The target was a bacterial response regulatory domain-containing protein.

Target sequence: MAPENLKRILMVEDEPDIRTVAELALEAIGGFELTACESGQKALEQIGECRPQLIVLDVMMPCMDGPETLKAIRRLPGYATTPAVFMTAKVQSDEVQNYLALGAAGVIPKPFDPLTLADQIREIWNEACAIG

Starting minibinder sequence: SRREEMIARLRALAEEVRRLRARNRRRPRLAELLAEAYEFLRVQAERLERKPASPEEEEHRIRVMEEVEAEMEQVLEHIARQ

Every structure and outcome described here was computed, and none was confirmed by experiment.

The first variant had tyrosine in place of the binder's Leu33, which lay in helix 2 against the target's Glu27. In this variant, the predicted interaction was greatly weakened. No reliable bound arrangement emerged, possibly because the larger ring did not fit, and the starting design remained the incumbent.

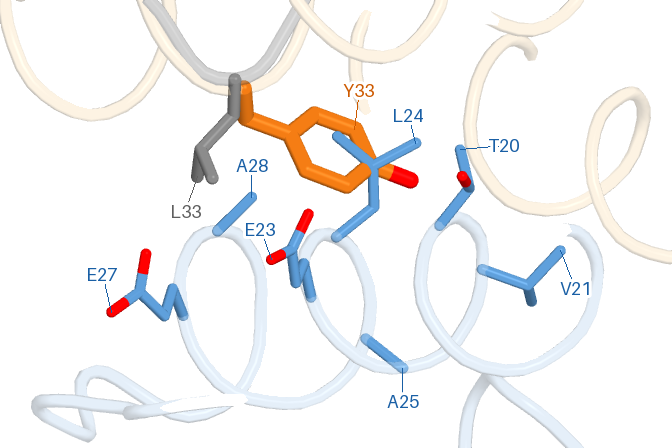
Tyrosine in place of Leu33, overlaid on the earlier pose near target Glu23, Leu24 and Glu27, with the old side chain gray, the new one orange and target residues blue. In every panel, a dashed line is a polar contact in that particular model; a bond that most other predictions lack is treated as absent in the text.

Phenylalanine was examined in place of Met72, a helix 3 residue resting on the target's Leu24. Predicted binding was diminished, and methionine stayed. The ring met target Thr20 and Val21 instead, while the binder's Phe40 lost Thr20, suggesting that a rigid aromatic group sat poorly here.

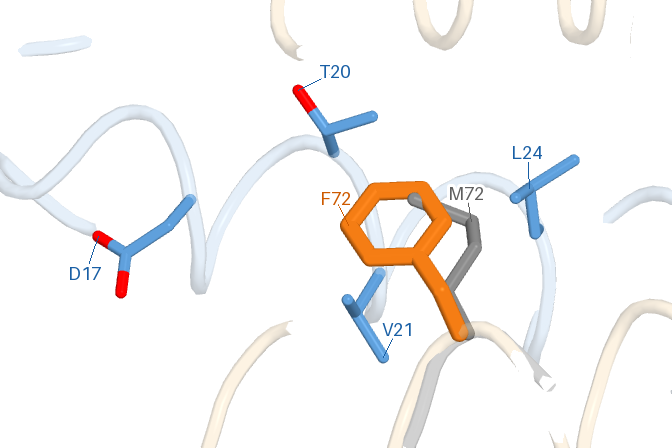
Phenylalanine in place of Met72, with target Thr20, Val21 and Leu24.

Next came isoleucine in place of Glu71, which touched the target's Val21 and Pro114 from helix 3. The mutation undermined the modeled interaction and was dropped. Isoleucine kept both contacts and added target Phe112. Elsewhere, binder Met65 and Val75 gained target Asp17 and Ala25, respectively, but Phe40 lost target Pro16. Extra nonpolar contact was apparently no substitute for a polar tip.

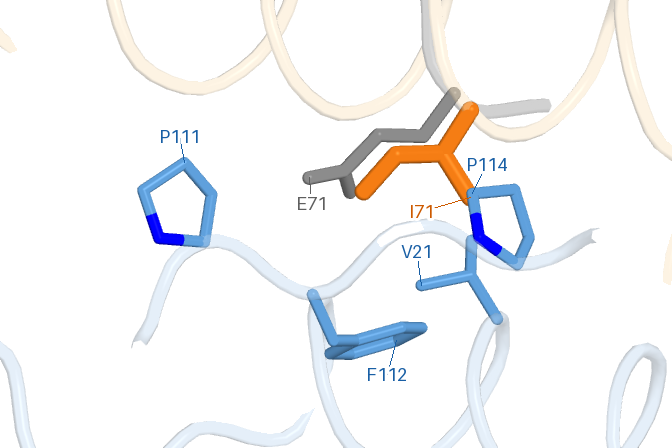
Isoleucine in place of Glu71, with target Val21, Phe112 and Pro114.

Another variant carried phenylalanine in place of Glu36, a helix 2 residue close to the like charge of the target's Glu23. Relative to the incumbent, predicted binding deteriorated sharply, so glutamate remained. The complex could not be modeled with confidence. Any relief of repulsion may have been outweighed by placing a bulky hydrophobe beside a carboxylate.

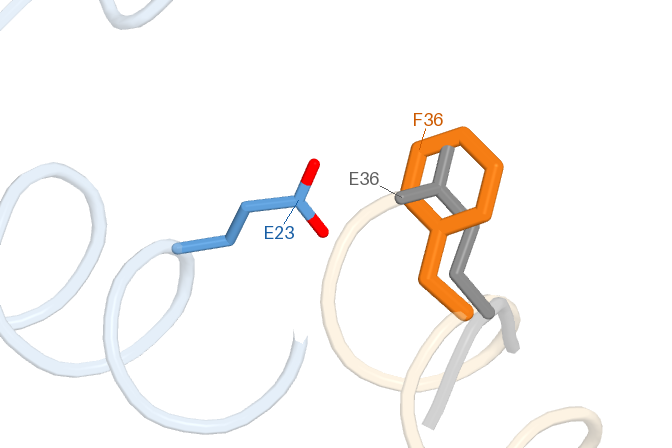
Phenylalanine in place of Glu36, overlaid on the earlier pose beside target Glu23.

Tryptophan was then put in place of Phe40, whose ring lay across the target's Pro16, Asp17 and Thr20. This mutation severely weakened the computed interaction and was discarded. Tryptophan kept Asp17 and Thr20 but lost Pro16, perhaps because the larger indole could not settle against the same stretch of target helix.

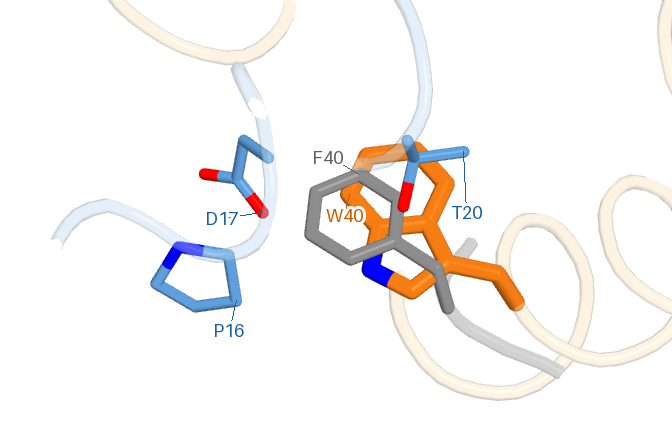
Tryptophan in place of Phe40, with target Pro16, Asp17 and Thr20.

Methionine was tried in place of Ala37, which only grazed the target's Thr20 and Leu24 from helix 2. Modeling suggested that the binder lost much of its affinity, and alanine was retained. No dependable pose was found. The light contact may have reflected a gap too narrow for a long side chain.

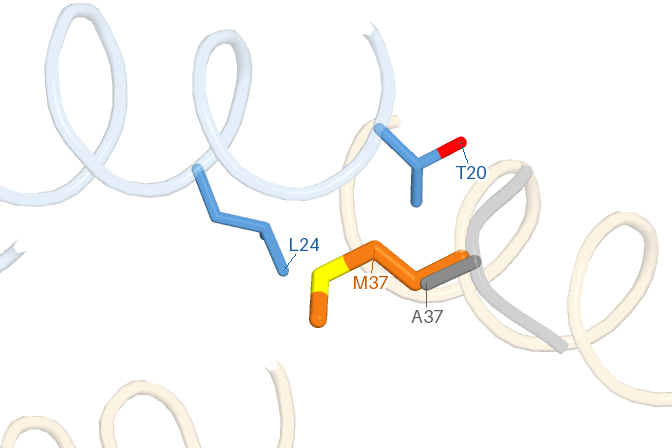
Methionine in place of Ala37, overlaid on the earlier pose near target Thr20 and Leu24.

Also in helix 2, alanine was introduced in place of Arg29, which formed a salt bridge with the target's Glu27. In this variant, the predicted interaction was much weaker, so arginine stayed. The binder's placement became uncertain. Alanine has neither the reach nor the charge to pair with glutamate, and that pairing probably helped to anchor the helix.

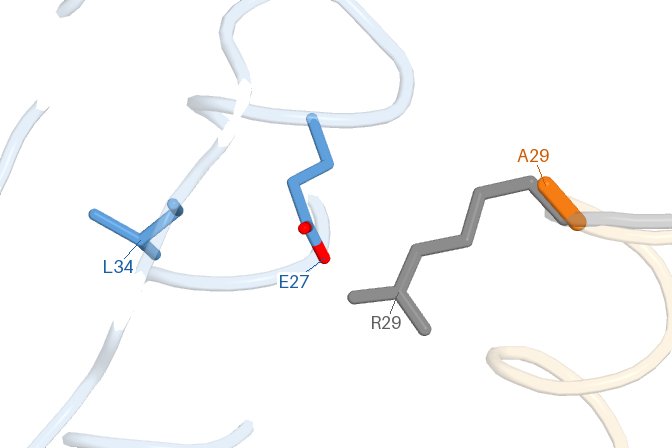
Alanine in place of Arg29, with target Glu27 and Leu34.

Phenylalanine was examined in place of Val68, a helix 3 residue touching only the target's Asp17. Predicted binding was greatly enhanced, and the variant became the incumbent. The ring spanned target Asp17, Thr20 and Val21, apparently covering surface beyond valine's reach. Although binder Phe40 lost Thr20, Leu33 gained target Leu24, Met72 gained Val21, and Gln82 formed a hydrogen bond to the backbone of target Ala28.

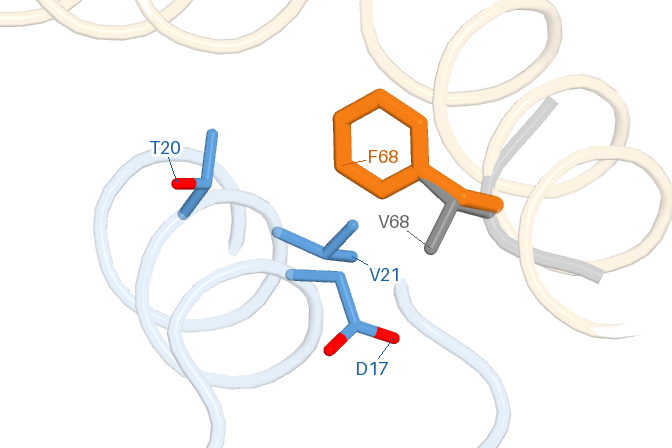
Phenylalanine in place of Val68, with target Asp17, Thr20 and Val21.

On this background, histidine was put in place of Arg29, which both leaned on and paired with the target's Glu27. The mutation undermined the computed interaction and was not kept. Histidine still touched Glu27, but a hydrogen bond replaced the salt bridge, while binder Leu33 and Glu71 lost target Glu23 and Pro114, respectively. Taken with the alanine result, this suggested a need for a long, positively charged side chain.

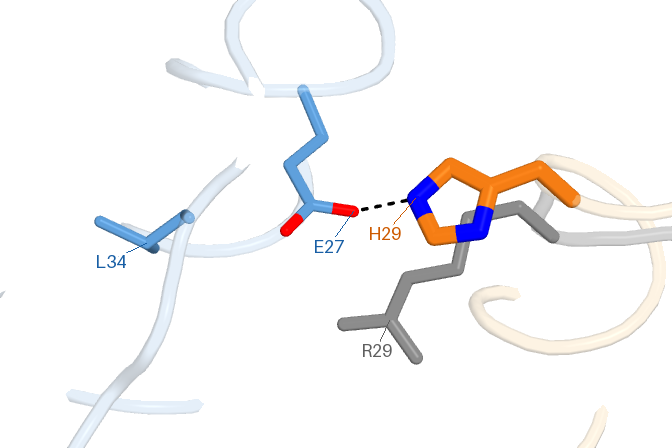
Histidine in place of Arg29, with target Glu27 and Leu34.

The next variant had histidine in place of Phe68, the ring covering the target's Asp17, Thr20 and Val21. Against the incumbent, predicted binding deteriorated steeply, and phenylalanine remained. Histidine touched target Asp17 and Ile18, leaving Thr20 and Val21. Binder Phe40 regained Thr20, but Leu33 and Gln74 lost contacts. The site seemed to reward a large nonpolar face, which neither valine nor histidine supplied.

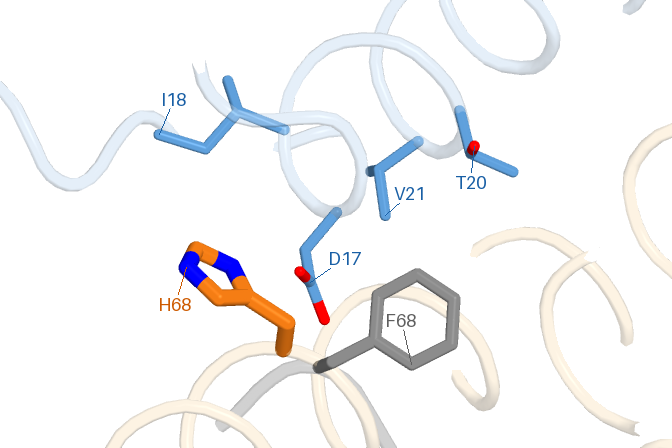
Histidine in place of Phe68, with target Asp17, Ile18, Thr20 and Val21.

Glutamine was tried in place of Glu71, which still lay against the target's Val21 and Pro114. This mutation strengthened the modeled interaction and was carried forward in a new incumbent. Glutamine kept both contacts and added a hydrogen bond to the backbone of target Phe112, while binder Glu67 reached target Pro111. The likely advantage was an amide that could donate a hydrogen bond, as neither ionized glutamate nor isoleucine could.

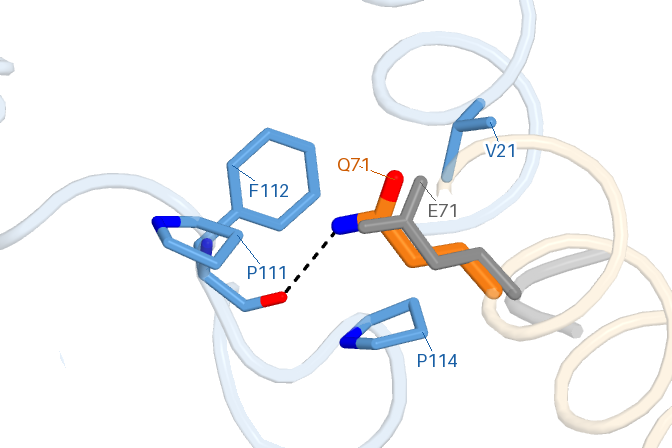
Glutamine in place of Glu71, with target Val21, Pro111, Phe112 and Pro114.

Aspartate was then put in place of Glu36, the acidic neighbor of the target's Glu23. Modeling suggested that the binder retained about the same affinity, and the incumbent stood. The like charges remained close, so shortening the side chain seemingly changed little. Either acid suited this position better than phenylalanine had.

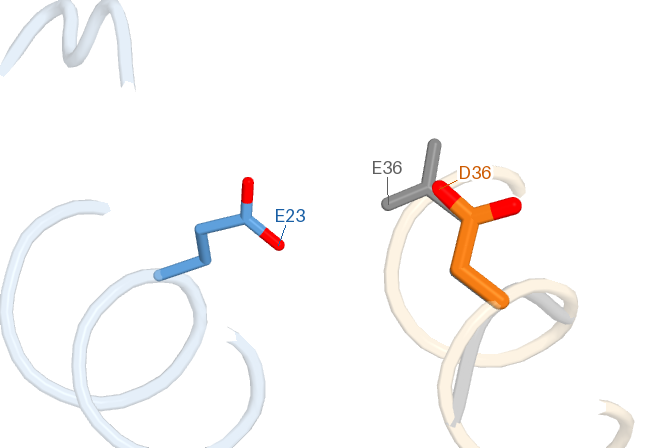
Aspartate in place of Glu36, beside target Glu23.

Leucine was introduced in place of Met72, which by now touched the target's Val21 and Leu24. In this variant, the predicted interaction was essentially preserved, and methionine was kept. Leucine only brushed the two residues. Given the earlier phenylalanine result, avoiding a bulky ring may have mattered more here than close packing.

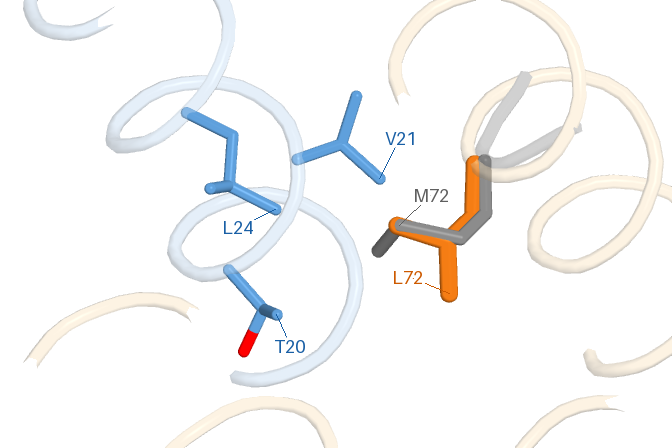
Leucine in place of Met72, with target Thr20, Val21 and Leu24.

Tyrosine was examined in place of Glu67, a helix 3 residue resting on the target's Pro111. Predicted binding was largely unaffected, so the mutation was not adopted. Tyrosine touched the same proline and gained no other partner. Aromatic rings often stack well on proline, but this contact may have been too peripheral to matter.

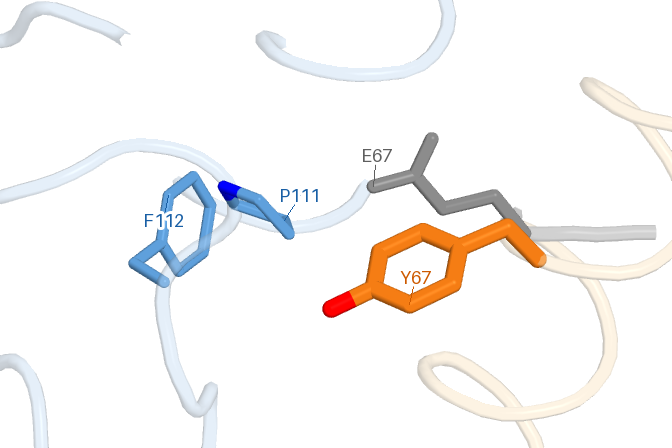
Tyrosine in place of Glu67, with target Pro111 and Phe112.

Valine was put in place of Gln71, which touched the target's Val21 and Pro114 and bonded to its Phe112 backbone. The mutation badly undermined the computed interaction, and glutamine stayed. Valine kept the packing but not the hydrogen bond. Binder Glu67 also lost target Pro111, and Gln74 lost Pro114 and Leu115. Like isoleucine, this branched hydrophobe offered the backbone no polar partner, which probably contributed to the decline.

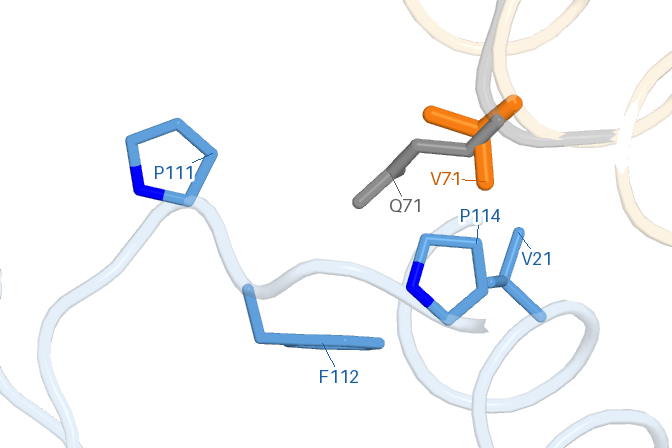
Valine in place of Gln71, with target Val21, Phe112 and Pro114.

A further variant carried methionine in place of Val75, which sat in helix 3 among the target's Leu24, Ile29 and Pro114. Relative to the incumbent, predicted binding deteriorated markedly, and valine was retained. Methionine added target Val21 and Ala25 to those contacts, but binder Ile79 lost target Ala28. The longer side chain may have overfilled the site and pushed the end of the helix away.

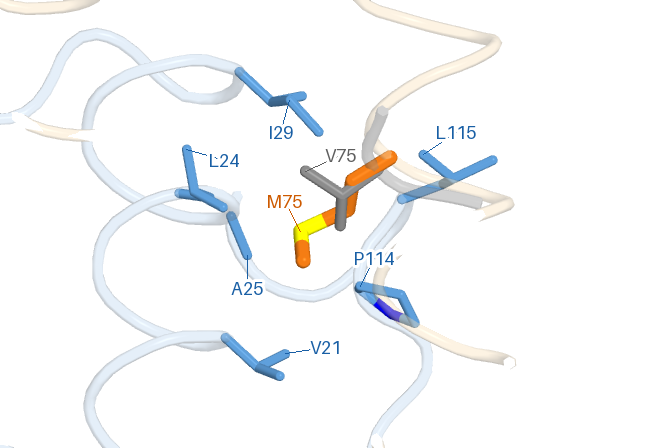
Methionine in place of Val75, with target Val21, Leu24, Ala25, Ile29 and Pro114.

The best design overall combined phenylalanine in place of Val68 with glutamine in place of Glu71. It was predicted to bind far better than the starting design, with a confidently modeled interface.

Final sequence: SRREEMIARLRALAEEVRRLRARNRRRPRLAELLAEAYEFLRVQAERLERKPASPEEEEHRIRVMEEFEAQMEQVLEHIARQ

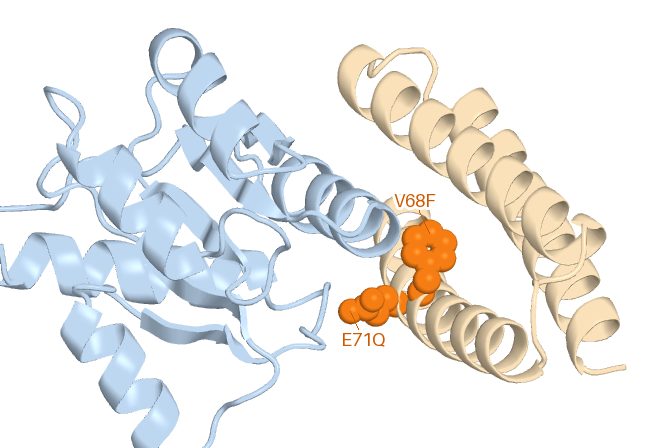
The final complex, with the target pale blue, the binder pale orange and the side chains that differ from the start as orange spheres.

For this target, the predictions favored a binder that laid two helices along the surface from Pro16 to Ile29, with one also reaching the loop from Pro111 to Leu115. On binder helix 3, they favored a large nonpolar ring at position 68 over target Thr20 and Val21, an amide at 71 for the Phe112 backbone, methionine or leucine at 72, and compact valine at 75. On helix 2, they favored arginine at 29 to pair with target Glu27, leucine at 33, alanine at 37 and phenylalanine at 40. Position 36 accepted either acid, and 67 accepted glutamate or tyrosine.

The predictions argued against the bulkier side chains tried at 33, 36, 37, 40, 72 and 75, against histidine at 68, against branched hydrophobes at 71, and against giving up the salt bridge at 29.